User: The target is a resolvase/invertase-type recombinase catalytic domain-containing protein from Betaproteobacteria.

Target sequence: MTPRHNSTPHSIDTSTPFPVPNVFYGRVSTTDSQTIATQINEAQALKIDPATVYVDEGVSGFHVAPLDRKQWANLERCLRAGDVLVVRWLDRISRRYDELHTTMRRLMNKGVLVRCTLNGMTFDGRATDAIAKTTRDAVLAFLGAQGEADFLNRREMQAKCIEHAKAAGKYTGRAK

Starting minibinder: NKRYRRFIEYIKEHIEDLKEILKLLEEEESSSESSSSSSSGSSSSESRSEIRRLVEEFLPQAIEYLERLERRLQ

Computed backbone of the complex, before any changes:
């Protein structure tokens, strides 16, 4: 079961905004129901400089680690302490919990703030308070795990629907 | 199978961390109940309220998720 999106926005550290420009990352795979246009529109609505909008198209969030993606690798190399990285949700970074964990660890250690447009959640890499850091890391672990389980379950259900349609003899994509 | 067992241990540790955080937050509220800590500067009491809300939202979900993972390994 996916986390409910009607939760109030979460912020572990409500410190003053970072002074550096925002960066945006978008990603879609060939089987994603989301479009890259939707994510680009989010970046535009946030007034993020087009020069700092990074997009990987046709890239699986499960099979391709973030550092193996051309635009993510460029983005991560350029990130500095105090940058605010904006994504729609954590699954834009990775659909694998272990890759998400490793990647978020690197960003937090760099002092980057990650902000999710889907529900306003933020993960602040400049947090110094132990309670805030422990809470951030625990929430990330749970969300990464839930995201991977939900993704794999959806793939399994889609595969069963295709098998059932073939067994029933339906050619829904063909003209009569 | 080995990946799920490591993952279960990982989630268990984070559940215990969340429980400890709730306990610490309750202790802080008890010792500072007579006044808000809004004398100036950063808004630590606001940050604590947000953390409490987060933990209270996610802790039951994490426990239920852990129980489902453990059932799959039986």
């Amino acid at each position: 079961m996916t986390p409910r999106h009607n939760s109030t926005p979460h912020s572990i550290d409500t410190s003053t905004p970072f002074p550096v420009p925002n960066v945006f990352y978008g990603r879609v795979s060939t089987t994603d129901s989301q479009t890259i246009a939707t994510q680009i529109n989010e970046a535009q609505a946030l007034k993020i400089d087009p020069a700092t909008v990074y997009v990987d198209e046709g890239v699986s969030g499960f099979h391709v680690a973030p550092l193996d993606r051309k635009q993510w690798a460029n983005l991560e190399r350029c990130l500095r302490a105090g940058d605010v990285l904006v994504v729609r949700w954590l699954d834009r970074i990775s659909r694998r919990y272990d890759e998400l964990h490793t990647t978020m660890r690197r960003l937090m250690n760099k002092g980057v703030l990650v902000r999710c447009t889907l529900n306003g959640m933020t993960f602040d890499g400049r947090a110094t308070d132990a309670i805030a850091k422990t809470t951030r890391d625990a929430v990330l672990a749970f969300l990464g795990a839930q995201g991977e389980a939900d993704f794999l379950n959806r793939r399994e259900m889609q595969a069963k629907c295709i098998e059932h349609a073939k067994a029933a003899g339906k050619y829904t994509g063909r003209a009569k | 199978n080995k990946r799920y067992r490591r993952f279960i241990e990982y989630i268990k540790e984070h559940i215990e961390d969340l429980k400890e955080i709730l306990k610490l937050l309750e202790e802080e509220e008890s010792s500072s109940e007579s006044s808000s800590s809004s004398s100036s500067g950063s808004s630590s009491s606001e940050s604590r309220s947000e953390i409490r809300r987060l933990v209270e939202e996610f802790l039951p979900q994490a426990i239920e998720y852990l129980e489902r993972l453990e059932r799959r390994l039986q």

All structures and binding effects here are computed, and would take experiments to confirm.

What happens if the first step changes the binder's isoleucine 21 to leucine and glutamate 28 to methionine?

Model: Predicted binding is greatly reduced, so the starting design remains the incumbent, the best so far. On the binder's first helix, Ile21 rests against target Thr134 and Thr135, while Glu28 only grazes target Ile131. The variant has no reliable placement on the target, so its contacts are unknown. Leucine branches differently and may fit the threonines less well, but either swap could be responsible.

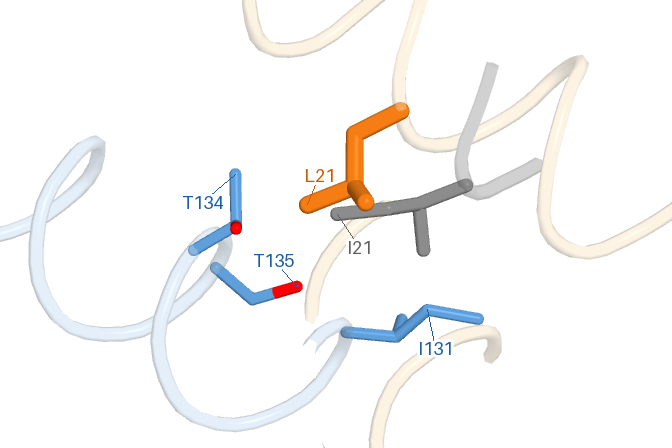
Isoleucine 21 to leucine near target Ile131, Thr134 and Thr135, with the old side chain gray, the new one orange and target residues blue. In every panel, a dashed line is a polar contact in that particular model; the text counts only contacts that most of the models share.

User: What about leucine 18 to arginine with isoleucine 51 to threonine?

Model: The pair is predicted to be very harmful. In the incumbent, Leu18 touches target Ala138, and Ile51, on the second helix, meets target Ile131, Ala132 and Thr135. No dependable bound structure emerges after the swaps. A charge and a smaller, polar side chain probably suit this largely nonpolar stretch poorly.

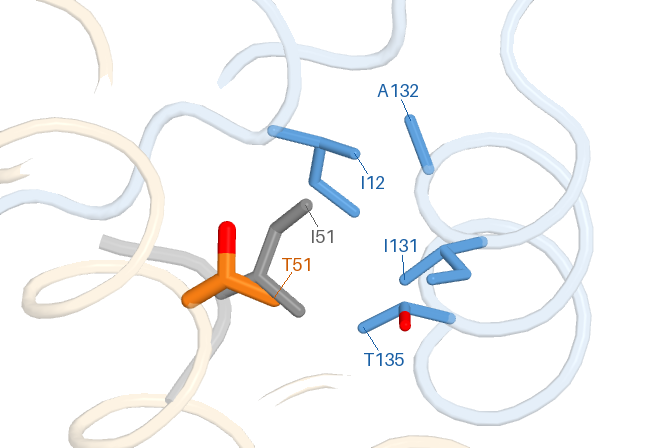
Isoleucine 51 to threonine, overlaid on the incumbent's pose near target Ile131, Ala132 and Thr135.

User: And valine 55 to tyrosine with phenylalanine 58 to methionine?

Model: Predicted binding is sharply reduced. Binder Phe58 nestles among target Met121, Val139, Phe142 and Leu143, while binder Val55 brushes target Thr135. How the variant sits is uncertain. Methionine may fill that hydrophobic patch less well than a ring, or tyrosine may be too bulky at position 55.

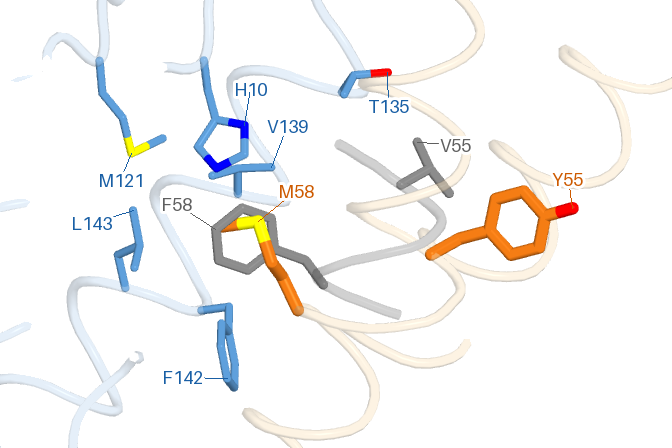
Valine 55 to tyrosine and phenylalanine 58 to methionine, overlaid on the incumbent's pose near target Met121, Thr135, Val139, Phe142 and Leu143.

User: How do isoleucine 21 to phenylalanine and leucine 24 to methionine fare?

Model: They are predicted to be strongly harmful. The incumbent's Leu24 lies against target Ile131, near where its Ile21 meets the threonines, and the variant yields no trustworthy contacts to compare. Both replacements of Ile21 accompany large losses, which suggests that its shape matters, though neither is tested alone.

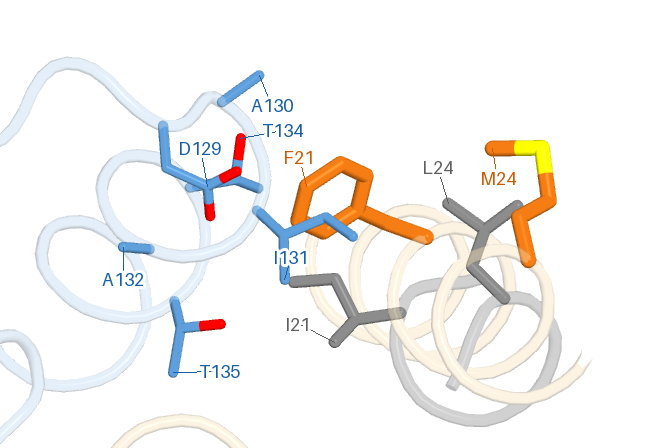
Isoleucine 21 to phenylalanine and leucine 24 to methionine, overlaid on the incumbent's pose near target Ile131, Thr134 and Thr135.

User: What does valine 55 to serine do by itself?

Model: Predicted binding is reduced. Binder Val55 has only a glancing contact with target Thr135, yet the serine variant cannot be placed with confidence. That contact hardly explains the loss. Valine may help hold the binder's helices together, in a space suited to a compact, nonpolar group.

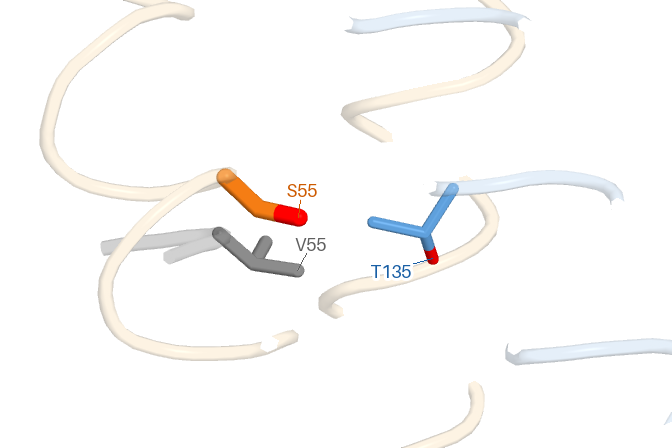
Valine 55 to serine beside target Thr135.

User: Suppose a step combines arginine 3 to lysine, histidine 14 to lysine and glutamate 28 to lysine.

Model: That is predicted to be harmful. Binder Arg3 forms a salt bridge with target Glu148, close to the like-charged target Arg96. Binder His14 lies over target Ala138 and Ala141, and binder Glu28 skims target Ile131. The new arrangement is unresolved. Lysine may be a poor partner for the alanines, or the added positive charge may be unfavorable.

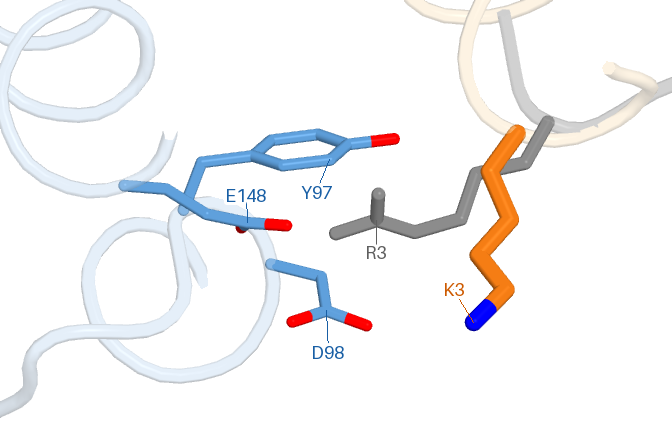
Arginine 3 to lysine, overlaid on the incumbent's pose near target Tyr97, Asp98 and Glu148.

User: What about histidine 14 to proline and phenylalanine 58 to glutamine?

Model: Predicted binding is greatly reduced, and no convincing complex is found. Proline replaces the ring over the target's alanines and probably disturbs the binder's first helix, since it cannot donate a backbone hydrogen bond. Glutamine offers a polar amide to the hydrophobic patch that binder Phe58 covers. Either could account for the loss.

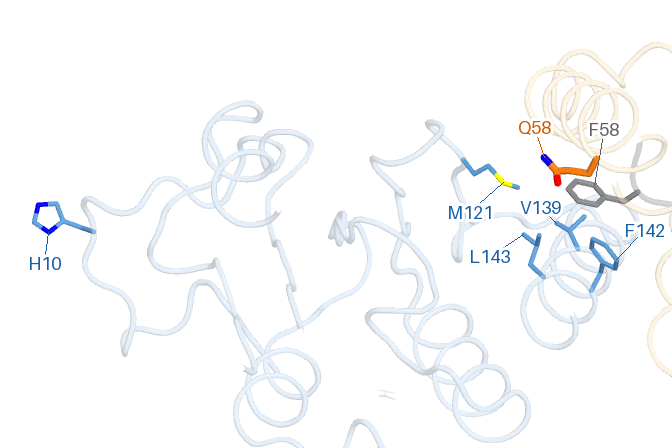
Phenylalanine 58 to glutamine near target Met121, Val139, Phe142 and Leu143.

User: And phenylalanine 7 to tyrosine?

Model: This swap is predicted to be helpful, and the variant becomes the incumbent. Binder Phe7 contacts target Tyr97 and Ala145. Tyrosine keeps the Tyr97 contact, lies against target Glu148 and Ala149, and hydrogen bonds to Glu148. The swap adds only a hydroxyl, so the gain plausibly comes from keeping an aromatic ring while giving the glutamate a partner.

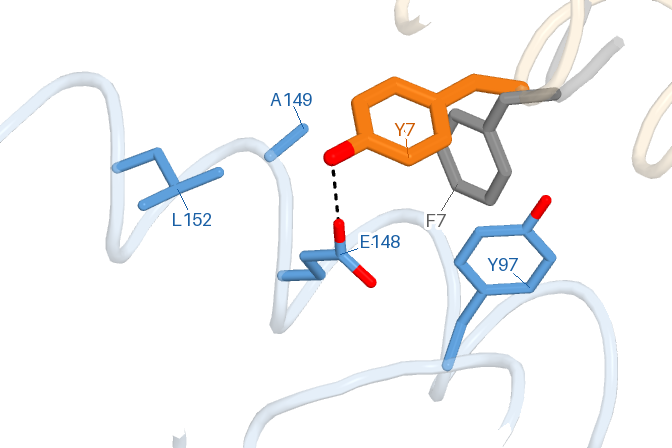
Phenylalanine 7 to tyrosine, with the old binder overlaid on the new pose, near target Tyr97, Glu148, Ala149 and Leu152.

User: From there, what do arginine 3 to isoleucine, leucine 18 to phenylalanine and arginine 68 to lysine do?

Model: Predicted binding is greatly improved, and all three swaps join Tyr7 in the incumbent. Binder Arg3 by now only grazes target Glu148, whereas Ile3 makes a nonpolar contact with target Leu152. Binder Phe18 keeps leucine's contact with target Ala138 and extends to Val139 and Phe142. Binder Lys68 brushes target Asp150, where arginine has no lasting contact.

The binder also shifts. Its Tyr4 now touches and hydrogen bonds to target Asn153, and its Ile11 meets target Phe142, while its Tyr7, Tyr10 and His14 leave target Tyr97, Ala141 and Ala138, respectively. Fuller coverage of nonpolar surface is a likely reason for the gain, but no single swap can take the credit.

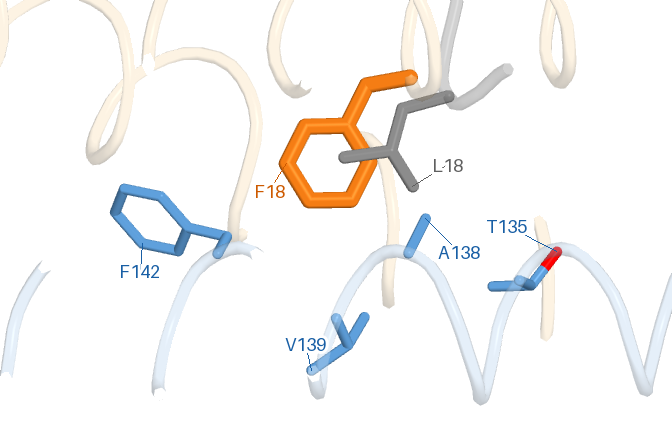
Leucine 18 to phenylalanine near target Thr135, Ala138, Val139 and Phe142.

User: How about tyrosine 4 to lysine, serine 43 to methionine and arginine 72 to valine?

Model: This step is predicted to be very harmful, so the incumbent stands. Binder Lys4 loses tyrosine's packing and hydrogen bond with target Asn153, and Val72 loses arginine's faint touch on the same residue. Unlike serine, binder Met43 reaches target Asp129 and Ile131, but binder Arg48 loses its salt bridge to the former and its contact with the latter. Methionine may be displacing a more useful partner.

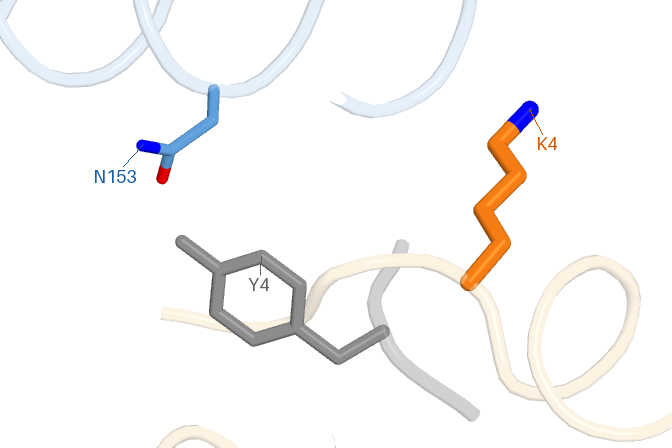
Tyrosine 4 to lysine beside target Asn153.

User: What does serine 39 to asparagine do?

Model: Predicted binding is essentially unchanged, and the swap is not kept. Position 39 is in the binder's loop, where neither side chain steadily engages the target. Elsewhere, binder Arg72 settles against target Asn153, without evident benefit.

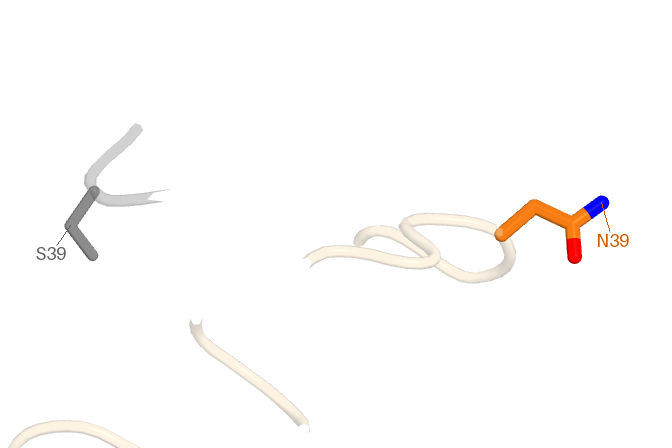
Serine 39 to asparagine, with the old binder overlaid on the new pose and no target residue near enough to draw.

User: And serine 39 to histidine?

Model: It is predicted to be harmless but no better, so the incumbent keeps serine. Histidine also makes no lasting target contact, and binder Arg72 again meets target Asn153. This loop position seems tolerant because it lies outside the interface.

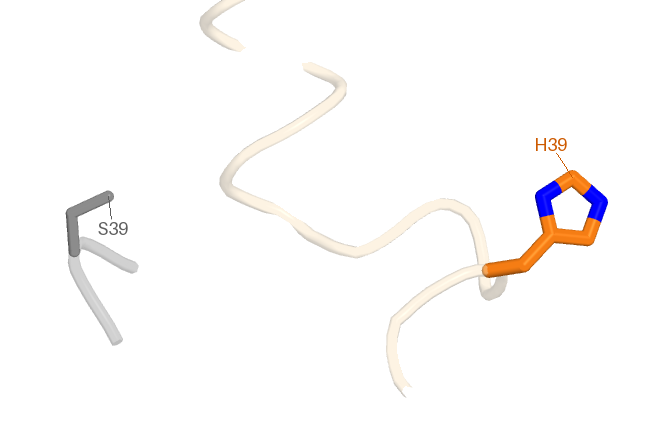
Serine 39 to histidine, with the old binder overlaid on the new pose and no target residue in drawing range.

User: What about tyrosine 7 to histidine, phenylalanine 18 to tyrosine and glutamate 28 to leucine?

Model: Predicted binding is severely reduced, and the swaps are dropped. The incumbent's Tyr7 hydrogen bonds to target Glu148 and touches it, Ala149 and Leu152. Its Phe18 covers target Ala138, Val139 and Phe142, and its Glu28 just reaches target Ile131. With no credible pose for the variant, the reasons are tentative: histidine may be too short to replace Tyr7, and Tyr18 may push a hydroxyl into nonpolar surroundings.

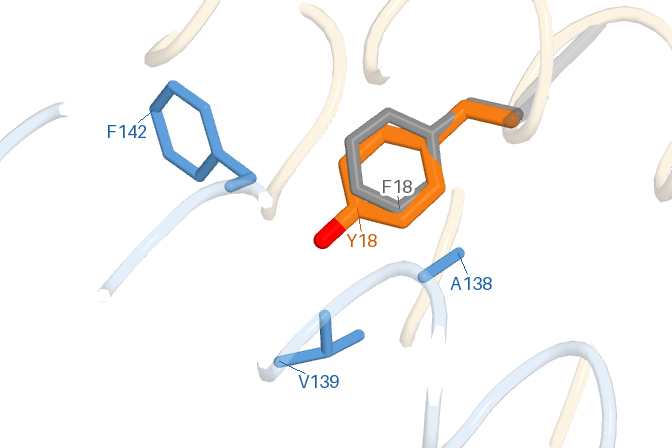
Phenylalanine 18 to tyrosine, overlaid on the incumbent's pose near target Ala138, Val139 and Phe142.

User: How do tyrosine 4 to tryptophan and tyrosine 10 to arginine fare?

Model: Together they are predicted to be helpful, and both enter the incumbent. Binder Tyr4 engages only target Asn153. Trp4 spreads across target Ala149, Leu152 and Asn153, and hydrogen bonds to Glu156 instead of Asn153. Binder Arg10 lies against target Tyr97 and Ala145, just as tyrosine does. Binder Arg72 also gains packing with target Asn153, while binder Ile3 loses target Leu152. Tryptophan's broad ring and NH donor offer a plausible explanation, although arginine may contribute.

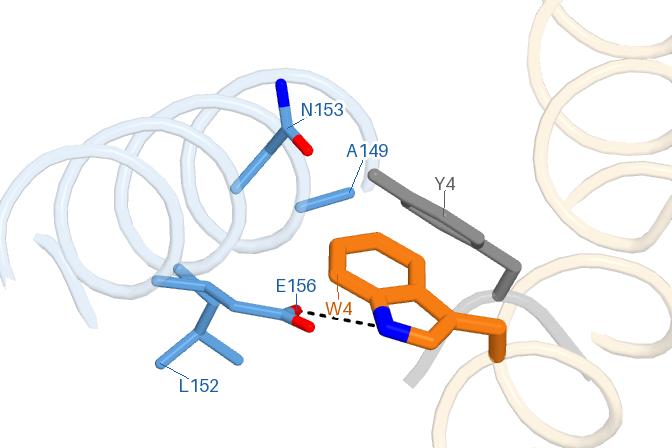
Tyrosine 4 to tryptophan near target Ala149, Leu152, Asn153 and Glu156.

User: And arginine 6 to lysine, serine 35 to alanine and glutamate 57 to glutamine?

Model: Predicted binding is about unchanged, and the incumbent stays. These positions lie in the binder's first helix, loop and second helix, respectively, and none holds a steady target contact before or after, which probably explains the indifference.

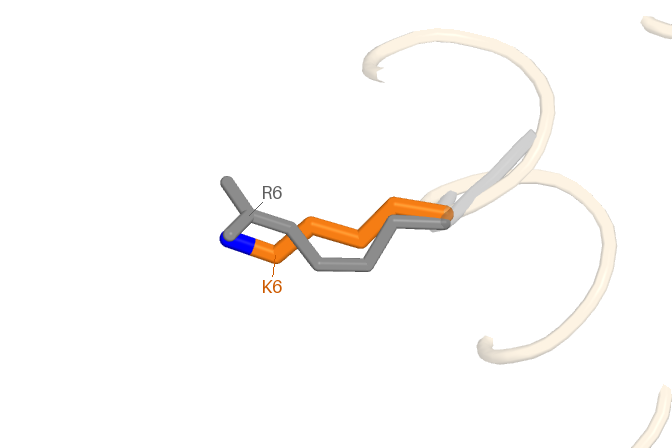
Arginine 6 to lysine, with no target residue close enough to show.

User: Which design is best overall?

Model: It is the incumbent carrying Ile3, Trp4, Tyr7, Arg10, Phe18 and Lys68. Its predicted binding is greatly improved over the start, and its interface is modelled with confidence.

Final sequence: NKIWRRYIERIKEHIEDFKEILKLLEEEESSSESSSSSSSGSSSSESRSEIRRLVEEFLPQAIEYLEKLERRLQ

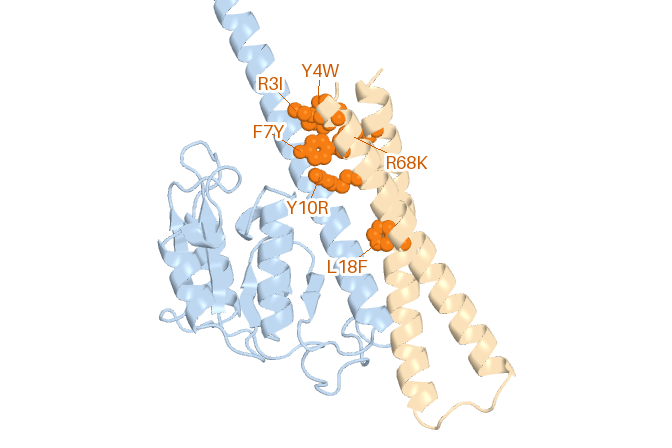
The whole final complex, with the target pale blue, the binder pale orange and side chains that differ from the start as orange spheres.

User: What does this target want from a binder?

Model: The predictions favor a hydrophobic center around target Val139 and Phe142. Binder Phe18 and Phe58 touch both, and binder Ile11, His14, Ala62 and Tyr65 also gather around Phe142. Near target Thr135, they favor keeping the binder's branched, nonpolar Ile21, Ile51 and Val55.

Toward target Glu148 and Glu156, they favor aromatic side chains that can donate hydrogen bonds, as binder Tyr7 and Trp4 do. The modelled interface also has hydrogen bonds from binder His14 to target Tyr97 and binder Tyr65 to target Asp150, and salt bridges from binder Arg48 to target Asp129 and binder Arg72 to target Glu156.

The predictions argue against polar or charged groups at binder positions 18, 51, 55 and 58, reshaping Ile21, proline in the first helix, lysine at position 4 and crowding Arg48. Most of these lessons come from combined swaps, so the firmest predicted preferences are tyrosine over phenylalanine at position 7 and valine over serine at position 55.